The target was a cyclic nucleotide-binding domain-containing protein.

Target sequence: MHYQVININENLSQLSELWSPKVVGEINDFQFKLVKIAGDFIWHEHQGADKVFIVLEGEMFIAFRDGQVKISKGEMFIVPGGAEQKPFAEKECHIMLVEPKGAVNSGGTESE

Starting minibinder: GPDERRLRELMRRALATKSMFGEVLVASILRGDPQVARDTVEEYGKQGLPEIHALYLEAYQVFIRIAARQ

All structures and outcomes described here were computed rather than measured, and real binding may differ.

The first design made the binder changes A27S and Q47R and ranked level with its parent. Ala27 had grazed the target's Ser106, while serine found no lasting partner. Arg47, like the glutamine before it, only skimmed the target around Ala38 and Asp40. The starting design remained the parent.

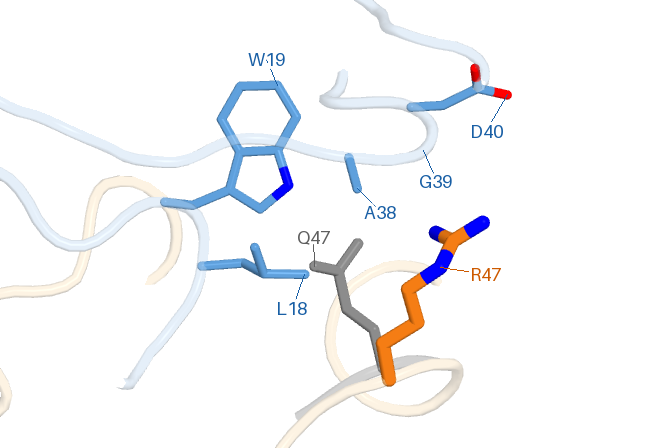
Q47R beside target Leu18, Trp19, Ala38, Gly39 and Asp40, with the old side chain gray, the new one orange and target residues blue. These views use one predicted model apiece and draw its polar contacts as dashes; the text counts only contacts that most of the models share.

D39G with Q47M was predicted to impair binding. Both positions, in the binder's third helix, stayed marginal, with Gly39 near target Ile42 and Met47 near target Trp19. Binder Glu43 no longer sat close to the like-charged target Asp40, so the contacts did not explain the decline. Glycine may have weakened the helix.

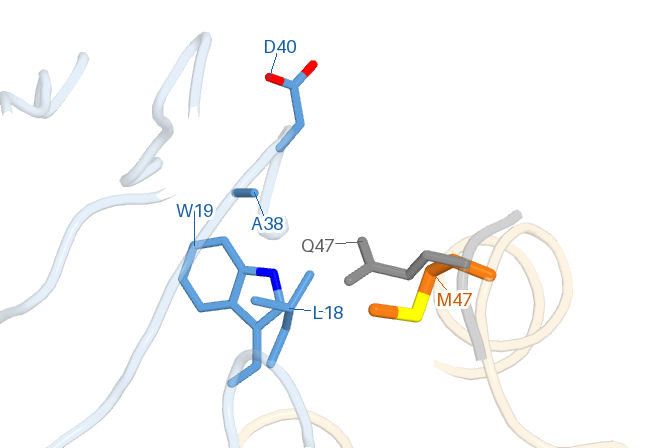
Q47M with target Leu18, Trp19, Ala38 and Asp40.

S19K and R31I together ranked far lower. Binder loop residue Ser19 had brushed target Trp19 and Ser20, whereas lysine formed a salt bridge with target Glu17. Ile31 came just within reach of target Gln47, where arginine had held no contact. These apparent gains left the drop unexplained.

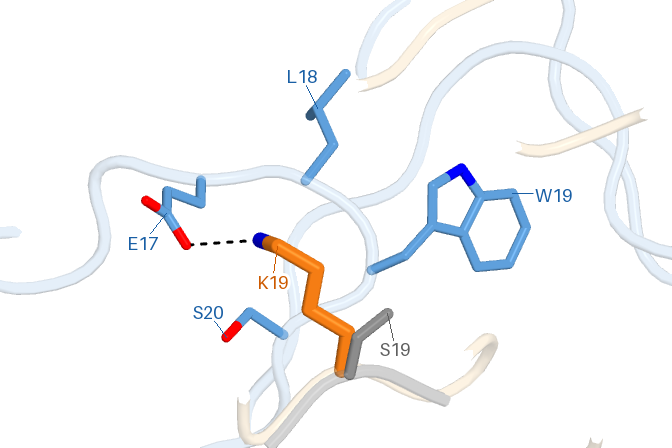
S19K with target Glu17, Leu18, Trp19 and Ser20.

The calculation disfavored M20T with F21W, both in the binder's second helix. Met20 had lain against target Trp19, Pro21 and Phe41, with a backbone hydrogen bond to Trp19. Threonine kept that bond and added another to the same residue's backbone, but lost Pro21. Trp21 met target Trp19 and Phe41 as phenylalanine had, while binder Val24 lost target Ile42. The added bond perhaps could not repay the lost nonpolar packing.

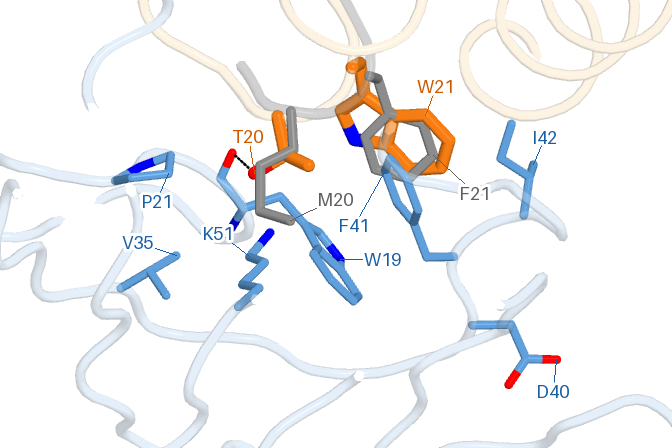
M20T and F21W with target Trp19, Pro21, Val35, Asp40, Phe41, Ile42 and Lys51.

M20W with V24I ranked much worse. Binder Trp20 kept methionine's partners and also reached target Leu97, while Ile24 retained valine's contacts with target Phe41, Ile42 and His44. Binder Gln47 even gained a hydrogen bond to the backbone of target Asp40. With no contact lost, crowding by the larger side chains was a possible cause.

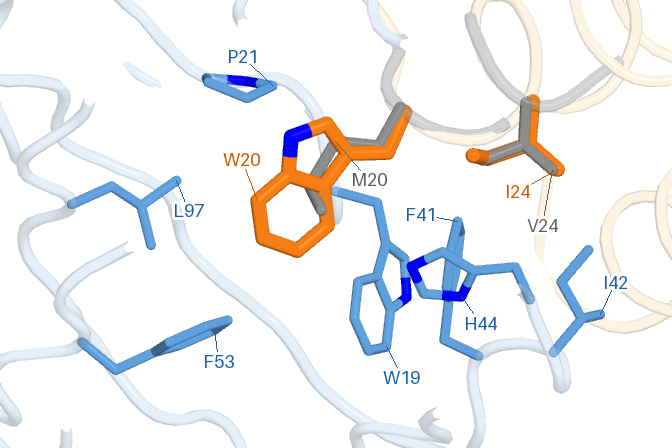
M20W and V24I with target Trp19, Pro21, Phe41, Ile42, His44, Phe53 and Leu97.

The pair S28M and E43A was strongly disfavored. Binder position 28 did not engage the target with either residue. Alanine removed Glu43's likely repulsion with target Asp40, but also its packing against target Ile42, which binder Tyr44 now touched. Removing the charge was therefore no guarantee of improvement, and side-chain length may have mattered too.

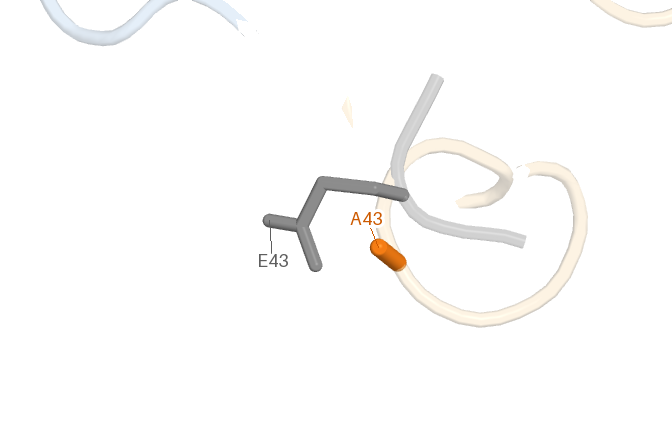
E43A, with the old binder laid onto the new pose and no target residue near enough to draw.

E23R combined with R31E ranked lower. Neither binder position had engaged the target, but now Arg23 grazed its Asn105 and Glu31 rested against its Ser106. The binder moved, bringing its Phe21 onto target Ile42 and its Glu43 away from target Asp40 into a salt bridge with target Lys86. These favorable-looking contacts did not account for the result.

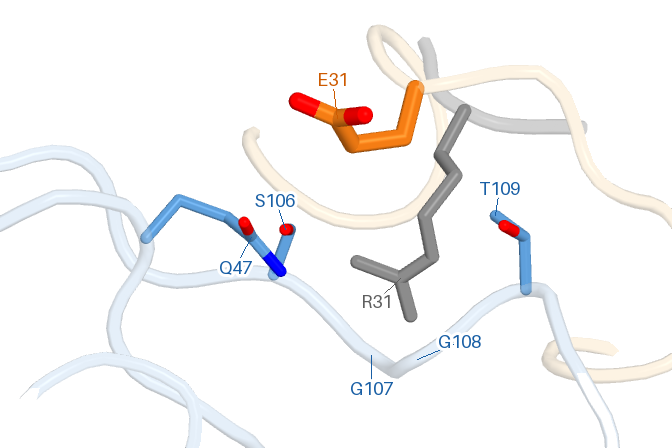
R31E with target Gln47, Ser106, Gly107, Gly108 and Thr109.

E23L with L30M was predicted to weaken binding. Binder Leu23 made only glancing contact with target Val104, where glutamate had made none of note. Met30 gave up leucine's packing against target Thr109, possibly a poor exchange. The starting design was still the parent.

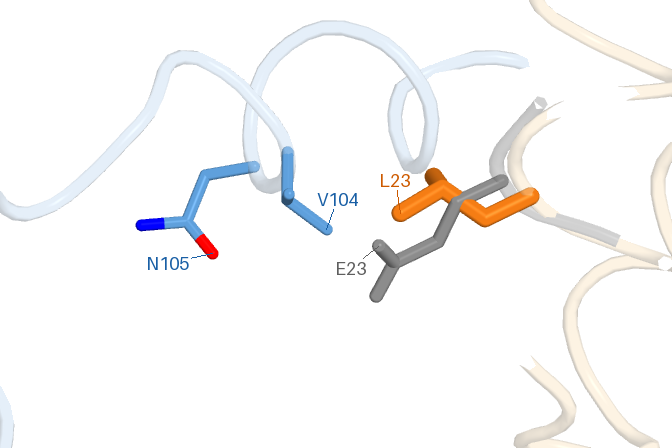
E23L with target Val104 and Asn105.

E43Q and I52T were predicted to improve binding, and this design became the parent. The binder settled into a different position, with Gln43 still against target Ile42 and now hydrogen-bonded to the backbone of target Asp40. Glutamine has glutamate's length but no charge, and can donate a hydrogen bond, so it plausibly turned a repulsion into an attraction. Binder position 52 stayed off the interface, although its contribution was not tested separately.

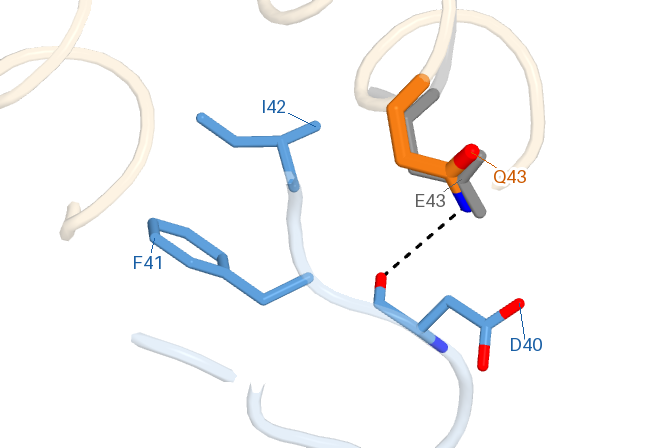
E43Q with target Asp40, Phe41 and Ile42.

M20V with F21Y ranked far below the new parent. Binder Val20 and Tyr21 kept their predecessors' partners, including target Trp19 and Phe41. However, the binder shifted, its Lys18 gaining a backbone hydrogen bond to target Ser20 and its Val24 losing target Ile42. Branching at position 20 or the hydroxyl at 21 may have disturbed the fit.

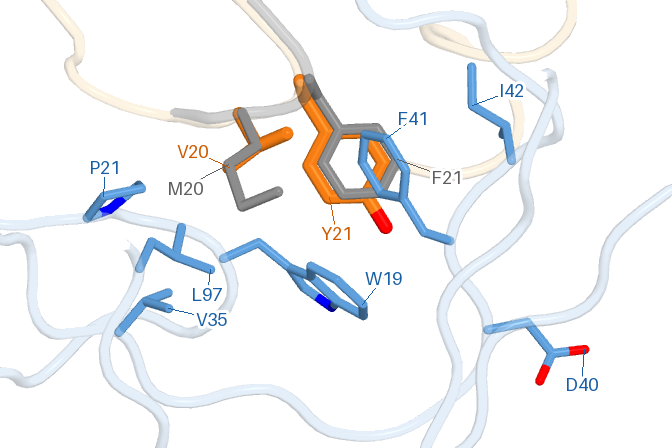
M20V and F21Y with target Trp19, Pro21, Val35, Asp40, Phe41, Ile42 and Leu97.

S19T and Q43L were disfavored by the calculation. Binder Thr19, like serine, had only faint contacts. Leu43 lay against target Asp40, Phe41 and Ile42, and binder Asp39 also met Ile42. Leucine's side chain cannot hydrogen-bond, however, and the wider packing may not have replaced glutamine's bond to the target backbone.

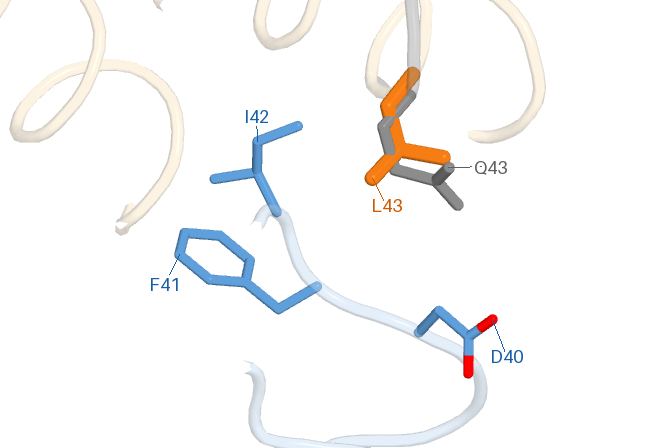
Q43L with target Asp40, Phe41 and Ile42.

M11K with A27L ranked higher, and both changes were carried forward in a new parent. In the binder's second helix, Ala27 had no lasting partner, whereas the longer leucine reached target Val104. This nonpolar pairing was the likelier source of the gain, since position 11 in the first helix stayed clear of the target, but neither change was made alone.

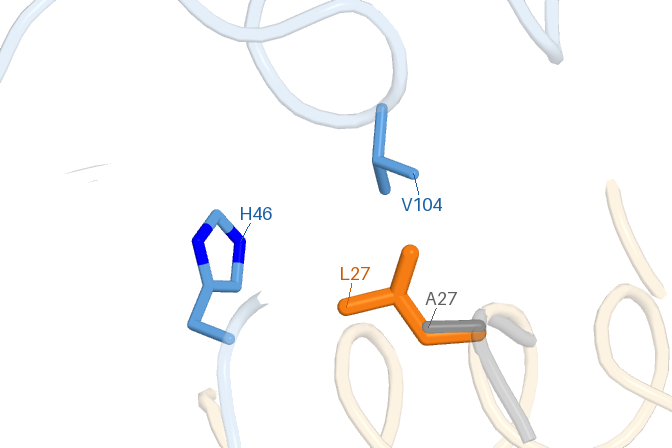
A27L with target His46 and Val104.

K18G with Q47F left the ranking essentially unchanged. Binder Gly18 skimmed target Trp19, Ser20 and Pro21 as lysine had. Phe47 turned glutamine's slight contacts into packing against target Leu18 and Trp19, with no net predicted benefit, and the parent was retained.

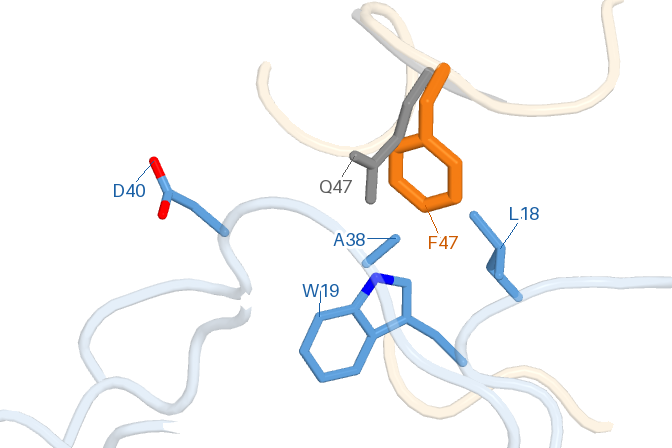
Q47F with target Leu18, Trp19, Ala38 and Asp40.

E23G with Q43H was predicted to impair binding severely. Binder position 23 remained at the fringe, near target Val104. His43 only brushed target Asp40, giving up glutamine's hydrogen bond and its contact with target Ile42, while binder Leu15 lost a contact with target Val104. These losses, or a glycine loosening the second helix, could have been responsible.

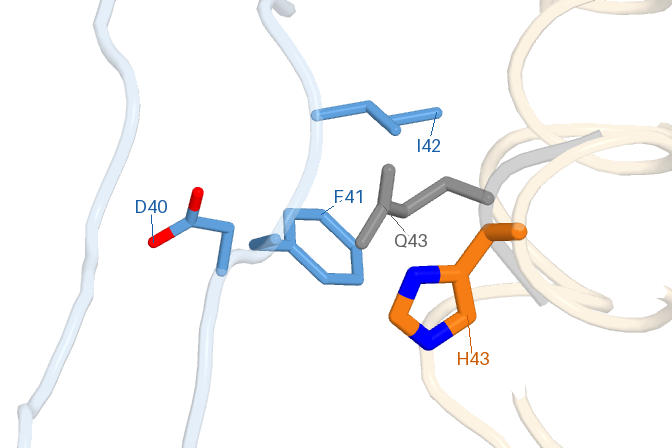
Q43H with target Asp40, Phe41 and Ile42.

The design with M20F and V24I ranked far worse. Binder Phe20 added target Val35 and Leu97 to methionine's partners, and Ile24 kept those of valine. Yet the binder was displaced, and its Leu15 and Leu27 both left target Val104. Extra bulk may have levered it out of place, although V24I had also accompanied M20W, so the two positions could not be judged apart.

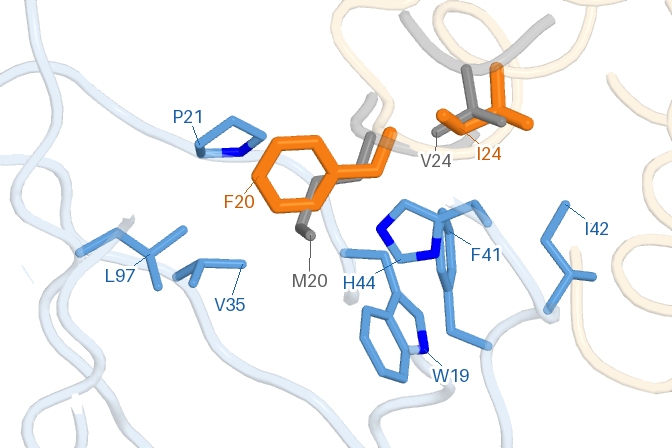
M20F and V24I with target Trp19, Pro21, Val35, Phe41, Ile42, His44 and Leu97.

K18M and F21T were heavily disfavored, and the calculation could not place the binder reliably, so no new contacts could be read. In the parent, Lys18 had been peripheral, while Phe21 lay against target Trp19 and Phe41. Replacing that ring with a small polar side chain was the more probable cause.

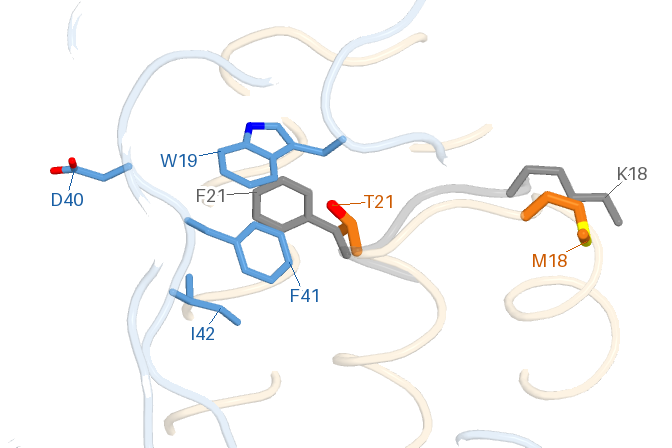
F21T and K18M with target Trp19, Asp40, Phe41 and Ile42.

L30F with L49M ranked about the same as the parent, and neither change was kept. Binder Phe30 rested on target Gly108, where leucine had only grazed target Val104. Met49, in a binder loop, lost leucine's faint contact with target Glu17. Both positions appeared tolerant of these changes.

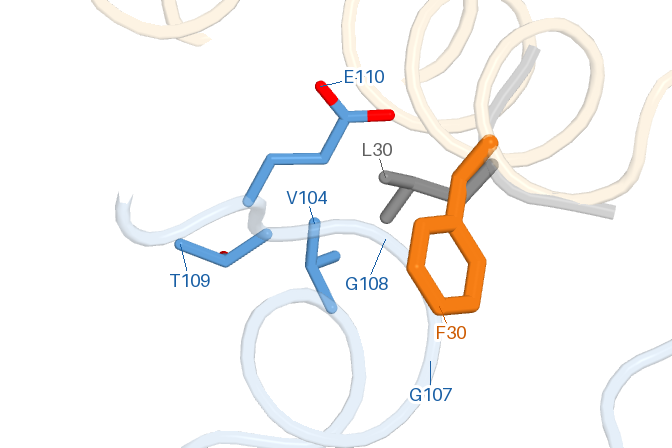
L30F with target Val104, Gly107, Gly108, Thr109 and Glu110.

The best design overall carried M11K, A27L, E43Q and I52T. It ranked above the start, and its interface was predicted with confidence.

Final sequence: GPDERRLRELKRRALATKSMFGEVLVLSILRGDPQVARDTVEQYGKQGLPETHALYLEAYQVFIRIAARQ

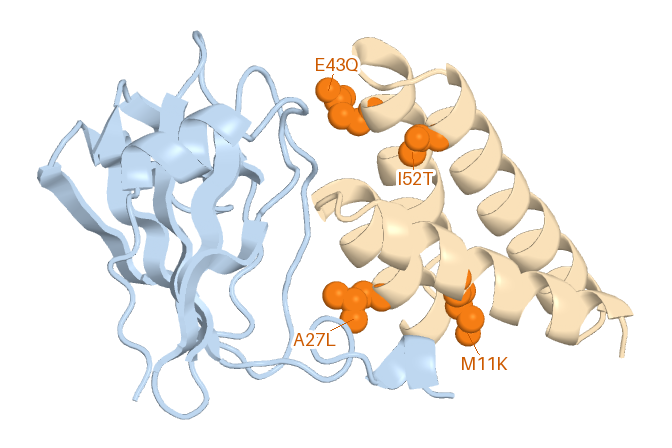
The final complex, with the target pale blue, the binder pale orange and side chains that differ from the start as orange spheres.

The predictions favored a closely fitted nonpolar core in the binder's second helix. Met20 covered target Trp19, Pro21 and Phe41 and shared a backbone hydrogen bond with Trp19, Phe21 met target Trp19 and Phe41, and Val24 lay against target Phe41, Ile42 and His44. Every design that altered this core ranked lower, pointing to a flexible, unbranched side chain at 20, a plain aromatic ring at 21 and a small nonpolar residue at 24. Because changes always came in pairs, these preferences remained inferences.

Around the core, the calculation favored leucines at binder positions 15 and 27 against target Val104. At binder position 43 it favored glutamine, neutral and able both to touch target Ile42 and to hydrogen-bond to the backbone of target Asp40. Binder Tyr44 supplied a further hydrogen bond, to target Glu17. The predictions argued against added bulk at 20 and 24, loss of the ring at 21, glutamate, alanine, leucine or histidine at 43, and possibly glycine within the helices. Designs that gained salt bridges or extra packing at 30 and 47 ranked no higher, so added contacts alone were a poor guide to predicted binding.